# Designing an antibody Fv against a DUF2513 protein

A methionine on a loop of the target, a bacterial DUF2513 domain-containing protein, sits where the two chains of this antibody Fv meet. Every structure and outcome here is computed, so all statements about binding are predictions rather than measurements.

Target sequence: MKLNPDCIRDILITVESMEYNTAYTLTKLCTQLPSYSEEELNYHCLQLIDAGLLNAKAINVMGQISPQLWRIFDLTYPGHQFLADVRSDTTWNKTKKIAKNVGSESLHALKDIAVGVVTAAIQNQFGSH

Starting design: VH: QVQLQESGAELVRPGASVKLSCKASGYTFTSYAMNWVKQRPGQGLEWIGNIFPRSGSTNYNQKFKDKATLTVDKSSNTAYIQLSSPTSEDSAVYYCTRWSSGGPYWGQGTTLTVSA VL: DIQLTQSPALMSASPGEKVTMTCSASSSVDFIYWYQQKPRSSPKPWIYLTSDLVSGVPARFSGSGSGTSYSLTISSMEAEDAATYYCQQLFRDPSTFGGGTKLELK

Predicted starting complex, target first:
């Protein structure tokens, strides 16, 4: 399945909104994000776990080649950092455009580009010296 | 909404091969294996095997390896079970079922009667 | 093959009683699935992944356990809960089912 960057950000926003000391099932996540299919949400959660952005657990079940998301517990520290960089639509749209132009929309690339976009915005604030 | 619609009840004579169907809708058919389960009156539930529709790869319970053949038609989102040389021991309700991240889904069952 | 042994095979409960039934595995499994079946009906998924209720299952139901020992509990019996309950494992090939627990209204 192709990575959908908007699905990534929407999952992170949704998980950030979880109350402290709670956990989501995949069913709960589907209810919160009804514009994405169950398959698409499961896939992107697996990618977020692998990238270290999501504190969650997946399990292997007979009849599925891909693991099944069991519980989402929280964002990781890196997950919070990435979401802070991409929460703004302005920053997010720039990040996605740059990623597409350089031909890499991997999570690693999205993270690095987002940092660069924020850094450039900060420098522009100070460039009038 | 996920739905698994099974074919209607079958009455066959011993030895006459029979093929039962399960039509899937409401999800991407090729993303999940389709499982088959047998239930005889008073005998409980037995897993027969599964098939991965994308590859056609099958896994069988050893008890059914020489009895059941699982196939799919990806163009019609339909899974099939064929029972070879049926005997009275094959008289049962046959279910198709799909497992997923959001929980299991089951068809309504197909009753097979093998009668002389 | 993993054998699942359900206990008791038959039980009864009055309305309002707490009901607990067990599913024991011959060796460790990761999770257990539970089904409710009424006469002349197909099995209905009831609890998946040991403790997650299928949508529409009343909150009086719960599942628990790990390793080789699992249970289904009804906190307060209701007449509609009379049924046969099956457990299943699907983490060791072949997938296997328990023999069932028939729960009757007393």

Numbering is sequential along each chain. Binder residues carry VH or VL, and residues without a prefix belong to the target.

At the start, that methionine, M62, lies against VH W47, VL D93 and VL S95. VL also covers I59 and W70, while VH reaches the helical E38 and E39. Each step is compared with the reference, the best design so far.

## The CDR3 loops and their neighbours

What does VH A33G/S101V with VL F91V/R92P do? It ranks worse than the start. In the reference, VH S101 in CDR-H3 contacts Q68, and VL F91 in CDR-L3 covers I59, N60 and V61. The variant cannot be placed reliably on the target, so its contacts offer no explanation.

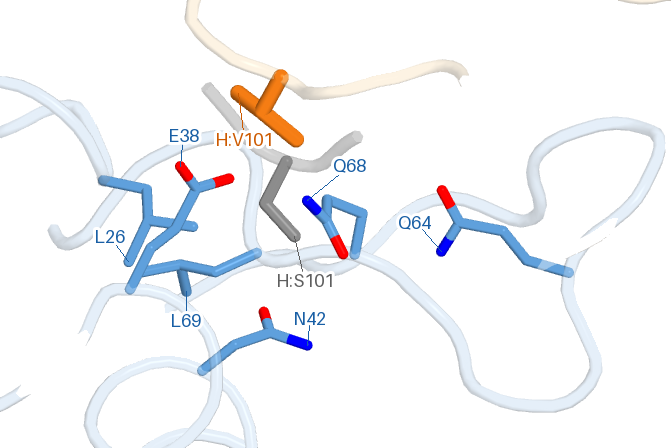
VH S101V near L26, Q68 and L69, with the old side chain gray, the new one orange and target residues blue. Each close-up shows one of several predicted models, with close polar atoms joined by dashes; only those that persist from model to model count as bonds in the text.

How does VH A33G/G103P fare? The predicted gain is large, and this becomes the reference. VH G33 in CDR-H1 gives up alanine's packing against G63 but keeps the backbone hydrogen bond, while VH P103 grazes T27. Hydrogen bonds shift: VH Y32 reaches E38 and VH W99 reaches Q64, as VH S101 and VH G102 lose theirs to Q68 and E38. Proline may stiffen CDR-H3 in a useful shape, though its effect is not isolated.

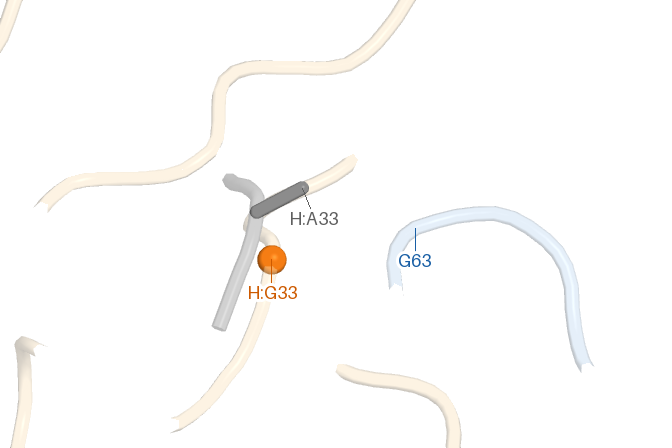
VH A33G beside G63.

What follows from VL F31Y/R92K? The modelled interaction gets weaker. In CDR-L1, VL Y31 keeps I59 and bonds to the N60 backbone, but leaves W70. VL K92, like the arginine, only brushes M62. VL S51 gains a hydrogen bond to R71 and VL F91 loses V61, so lost packing may outweigh the new polar contacts.

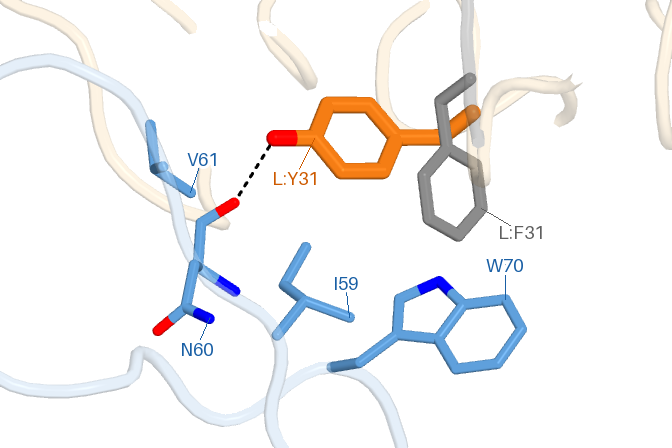
VL F31Y among I59, N60, V61 and W70.

And VH F52H with VL F31Y/L90F/F91Q? This combination ranks better, and all four substitutions carry forward. VH H52 still rests on I65, and VL F90 keeps V61 and the backbone bond to M62. VL Y31 again trades W70 for N60, while VL Q91 exchanges packing on I59 and V61 for a backbone hydrogen bond to N60. Elsewhere, VL Y48 bonds to T25 and VH P103 settles against T27. Since VL F31Y also appears in the previous loss, its companions probably matter.

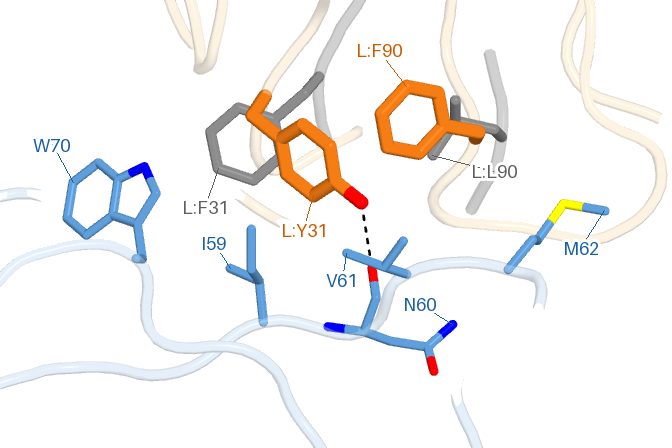
VL F31Y/L90F with I59, N60, V61, M62 and W70.

## Around T25, T27 and the glutamates

What happens with VH N59W and VL Y48L? The result is a large predicted loss. VH N59 in CDR-H2 only skims M62, and tryptophan finds no lasting contact. In the framework, VL L48 loses tyrosine's packing and hydrogen bond with T25, and VH P103 slips off T27. Leucine lacks both the reach and the hydroxyl, a plausible cause.

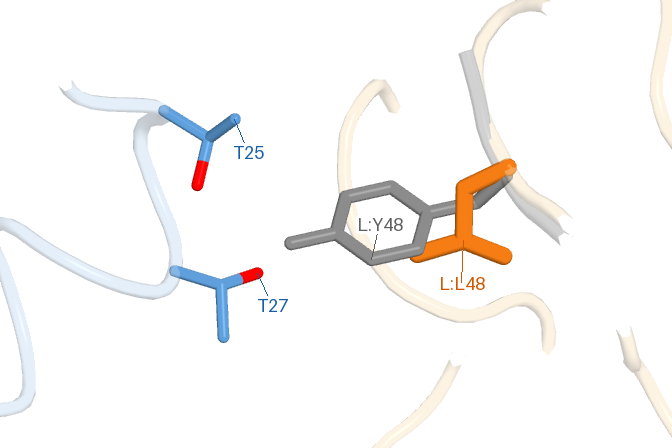
VL Y48L facing T25 and T27.

Where does VH G102Y with VL D52I rank? Far worse than the reference. VH G102 lies close to T27, and VL D52 in CDR-L2 forms a salt bridge with R71. No dependable complex emerges, so crowding by the ring and removal of the charge remain only possible causes.

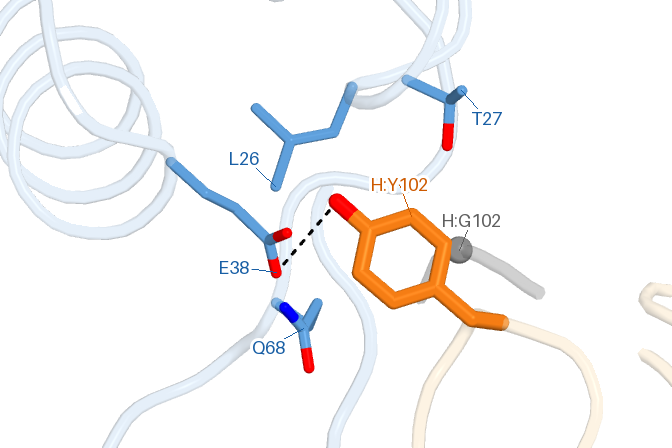
VH G102Y near L26, T27, E38 and Q68.

How about VH G102I with VL Y31Q? This brings a predicted loss. VH I102 adds packing against L26, T27 and E38, while VL Q31 leaves I59 and N60 for W70. VH P103 also loses T27, and VL Y48 its hydrogen bond to T25. The new contacts seem not to repay those lost.

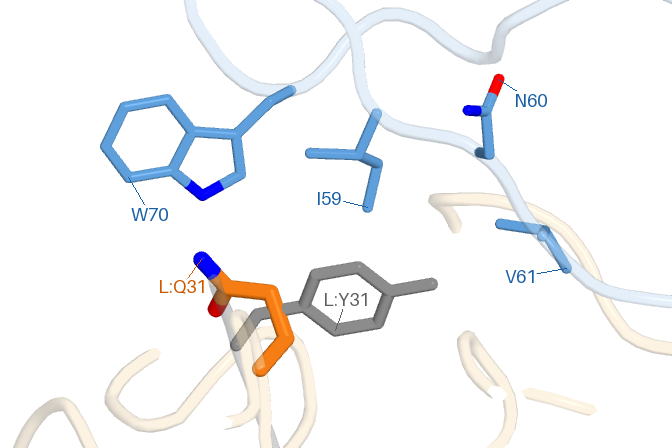
VL Y31Q beside I59, N60 and W70.

What comes of VH S31G/S101N with VL Y31R/R92L? The modelled interaction gets much weaker. VH N101 trades serine's hydrogen bond to L69 for bonds to I59 and Q68, and the VL positions keep their contacts. VH G31, however, scarcely reaches E39. VH Y32 also loses E39, VH G33 its bond to G63, and VH H52 its hold on I65, suggesting a wider loosening of VH.

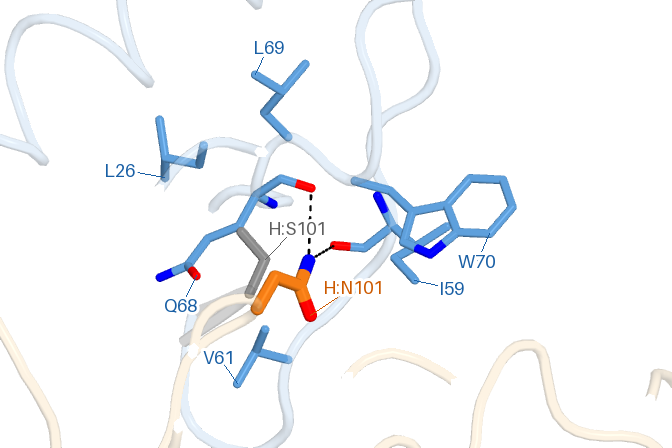
VH S101N among I59, Q68 and L69.

What does VH S31H/Y32V change? It gives a predicted gain and becomes the reference. VH H31 keeps serine's packing against E39 and adds a hydrogen bond, as suits a donor facing a carboxylate. VH V32 leaves E38 and E39 for Q64, and the salt bridge from VH R98 to E38 disappears. Those bonds to E38 thus appear dispensable, though neither substitution can take sole credit.

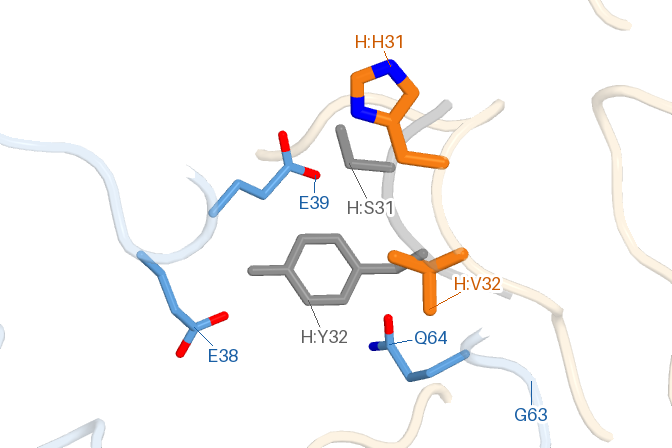
VH S31H/Y32V with E38, E39, G63 and Q64.

## The strands around I59 and W70

How does VL L49F/S95D compare? It ranks far worse. In the reference, VL L49 in CDR-L2 fits against T25 and W70 and makes a backbone hydrogen bond to R71, while VL S95 touches M62. A larger ring or a charge beside methionine could disrupt this, but the variant's placement is too uncertain to tell.

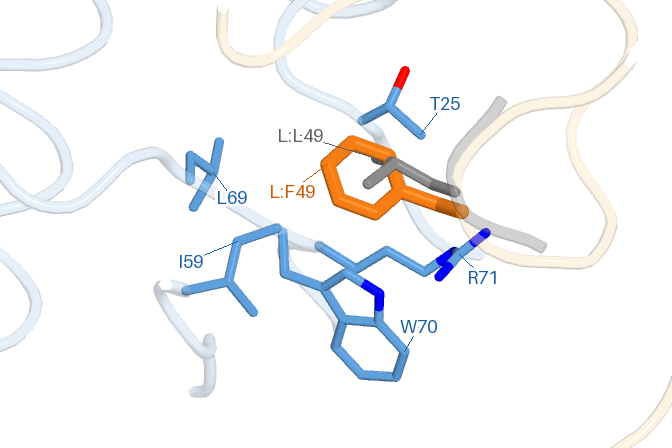
VL L49F laid onto the reference pose, near T25, W70 and R71.

What about VH S101V with VL Y31R? A large predicted loss follows. VH V101 packs more widely, against L26, I59, Q68 and L69, but has no hydroxyl for the L69 backbone. VL R31 keeps tyrosine's contacts. Meanwhile VL Y48 leaves T25 and VH P103 leaves T27, so the extra packing may come at the expense of that patch.

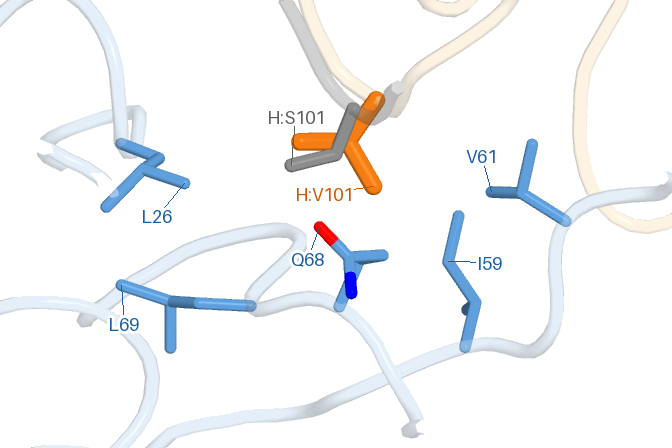
VH S101V among L26, I59, Q68 and L69.

What is the effect of VL Y48V/L49Y? The design ranks far worse. The original pair spans T25, T27, W70 and R71, and the variant has no trustworthy binding geometry to compare. A tyrosine one position along apparently cannot stand in for that arrangement.

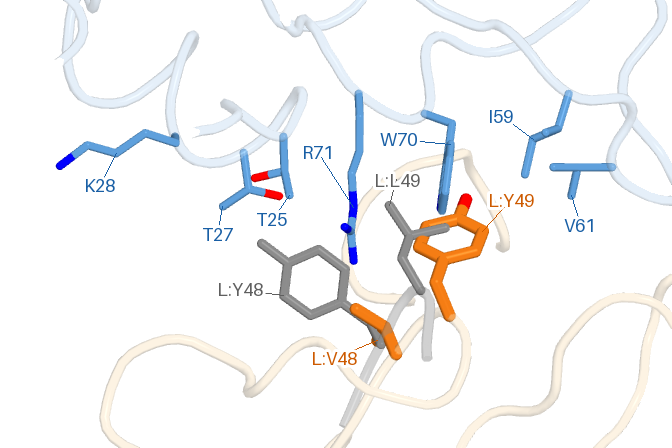
VL Y48V/L49Y near T25, T27, W70 and R71.

How does VH G33V/S100D with VL D30R/D93R turn out? The predicted loss is large. In the reference, VH G33 bonds to G63, VH S100 lies near Q64, VL D30 pairs with K57 and VL D93 touches M62. Arginine facing K57 could be repelled and valine could crowd G63, but no reliable structure is available to check either idea.

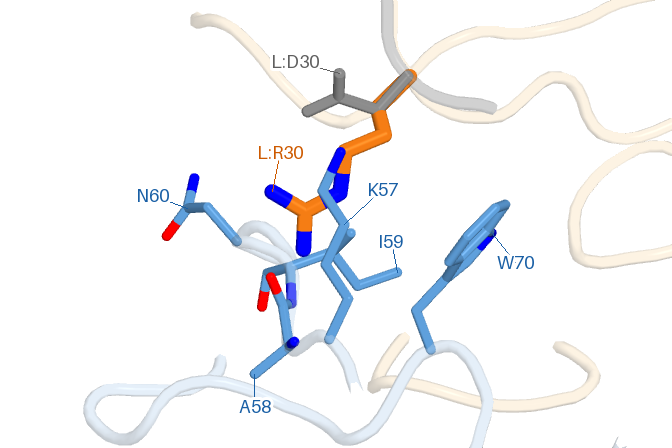
VL D30R laid onto the reference pose, near K57 and I59.

Where does VL Y31T/Y48V/S51L/R92Y lead? To a much weaker modelled interaction. VL T31 loses the bond to N60 and hardly reaches I59, VL V48 leaves T25 and T27, and VL L51 cannot keep serine's hydrogen bond to R71. VL Y92 stays at the margin of M62. The salt bridge from VL D52 to K28 also goes, consistent with a broadly loosened VL surface.

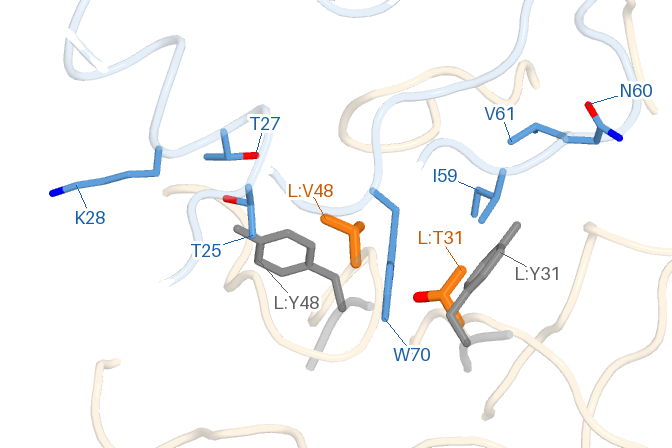
VL Y31T/Y48V with T25, T27, I59 and N60.

## The M62 loop and its flanks

What does VH V32I with VL S95D produce? A predicted loss. VH I32 rests on Q64 as valine does, and VL D95 still meets M62, so the contacts do not explain it. One possibility is the cost of shielding aspartate from water beside a nonpolar side chain.

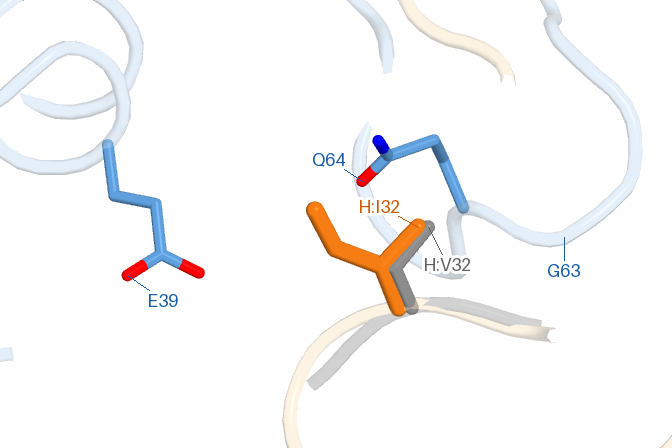
VH V32I beside E39, G63 and Q64.

How does VH S101V with VL D52N/R92P/S95R rank? Far worse. Valine cannot make the side-chain bond from VH S101 to L69, and asparagine lacks the charge that pairs VL D52 with K28 and R71. Proline and arginine also alter CDR-L3 beside M62. With no credible complex, the cause stays open.

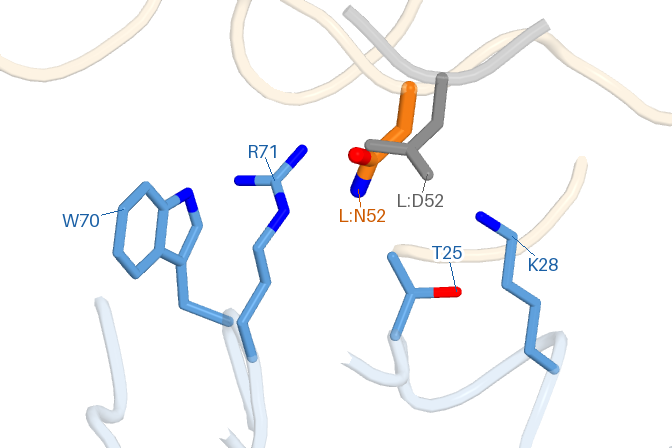
VL D52N laid onto the reference pose, near K28 and R71.

What happens with VH S101G/G102Y and VL S51T/S95T? The modelled interaction becomes far weaker. The replaced serines contact Q68 and L69 from VH, and R71 and M62 from VL. The variant finds no convincing position on the target. The same holds for the earlier design with VH G102Y, hinting at too little room for a ring near T27, though that substitution is never tested alone.

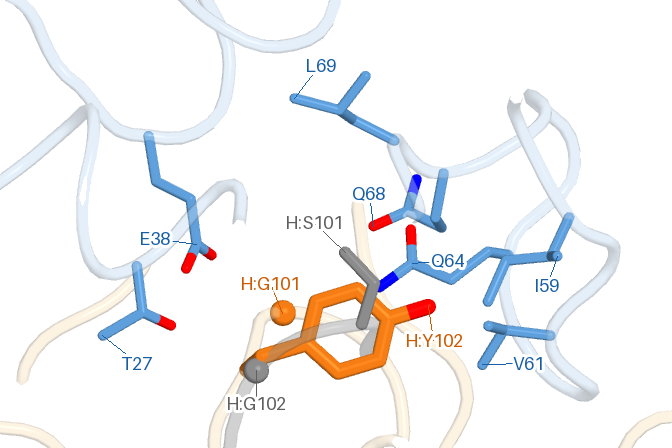
VH S101G/G102Y laid onto the reference pose, near T27, E38, Q68 and L69.

## What this target wants

The best design carries VH S31H/Y32V/A33G/F52H/G103P and VL F31Y/L90F/F91Q. It ranks far better than the start, and its interface is predicted with confidence.

Final design: VH: QVQLQESGAELVRPGASVKLSCKASGYTFTHVGMNWVKQRPGQGLEWIGNIHPRSGSTNYNQKFKDKATLTVDKSSNTAYIQLSSPTSEDSAVYYCTRWSSGPPYWGQGTTLTVSA VL: DIQLTQSPALMSASPGEKVTMTCSASSSVDYIYWYQQKPRSSPKPWIYLTSDLVSGVPARFSGSGSGTSYSLTISSMEAEDAATYYCQQFQRDPSTFGGGTKLELK

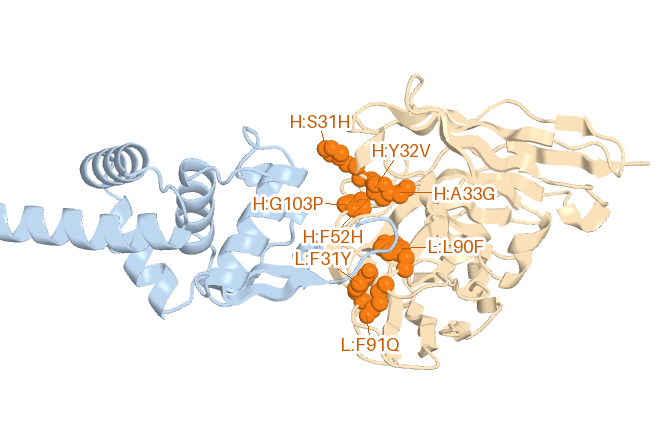
The final complex, with the target pale blue, the binder pale orange and side chains that differ from the start as orange spheres.

Because substitutions always come in groups, preferences at single positions are inferences. The predictions favor surrounding M62 with VH W47, VH W99, VL D93 and a small, neutral VL S95. Backbone hydrogen bonds from VH G33, VL F90 and VL Q91 hold the same loop, while VL Y31 covers I59 and bonds to N60.

Around T25, T27 and W70, they favor the ring and hydroxyl of VL Y48, with nonpolar VL L49 and VH P103 alongside. The basic K57, K28 and R71 suit the acidic VL D30 and VL D52, with VL S51 also bonding to R71. In VH, the favored pattern is a hydrogen-bond donor at position 31 for E39, valine at 32 against Q64, serine at 101 for the L69 backbone and glycine at 102.

The predictions disfavor designs that shorten VL Y48, remove those acidic charges, put aromatic rings at VL 49 or VH 102, or place a charge at VL 95. Extra packing from CDR-H3 also ranks worse when it comes with a looser hold on T25 and T27.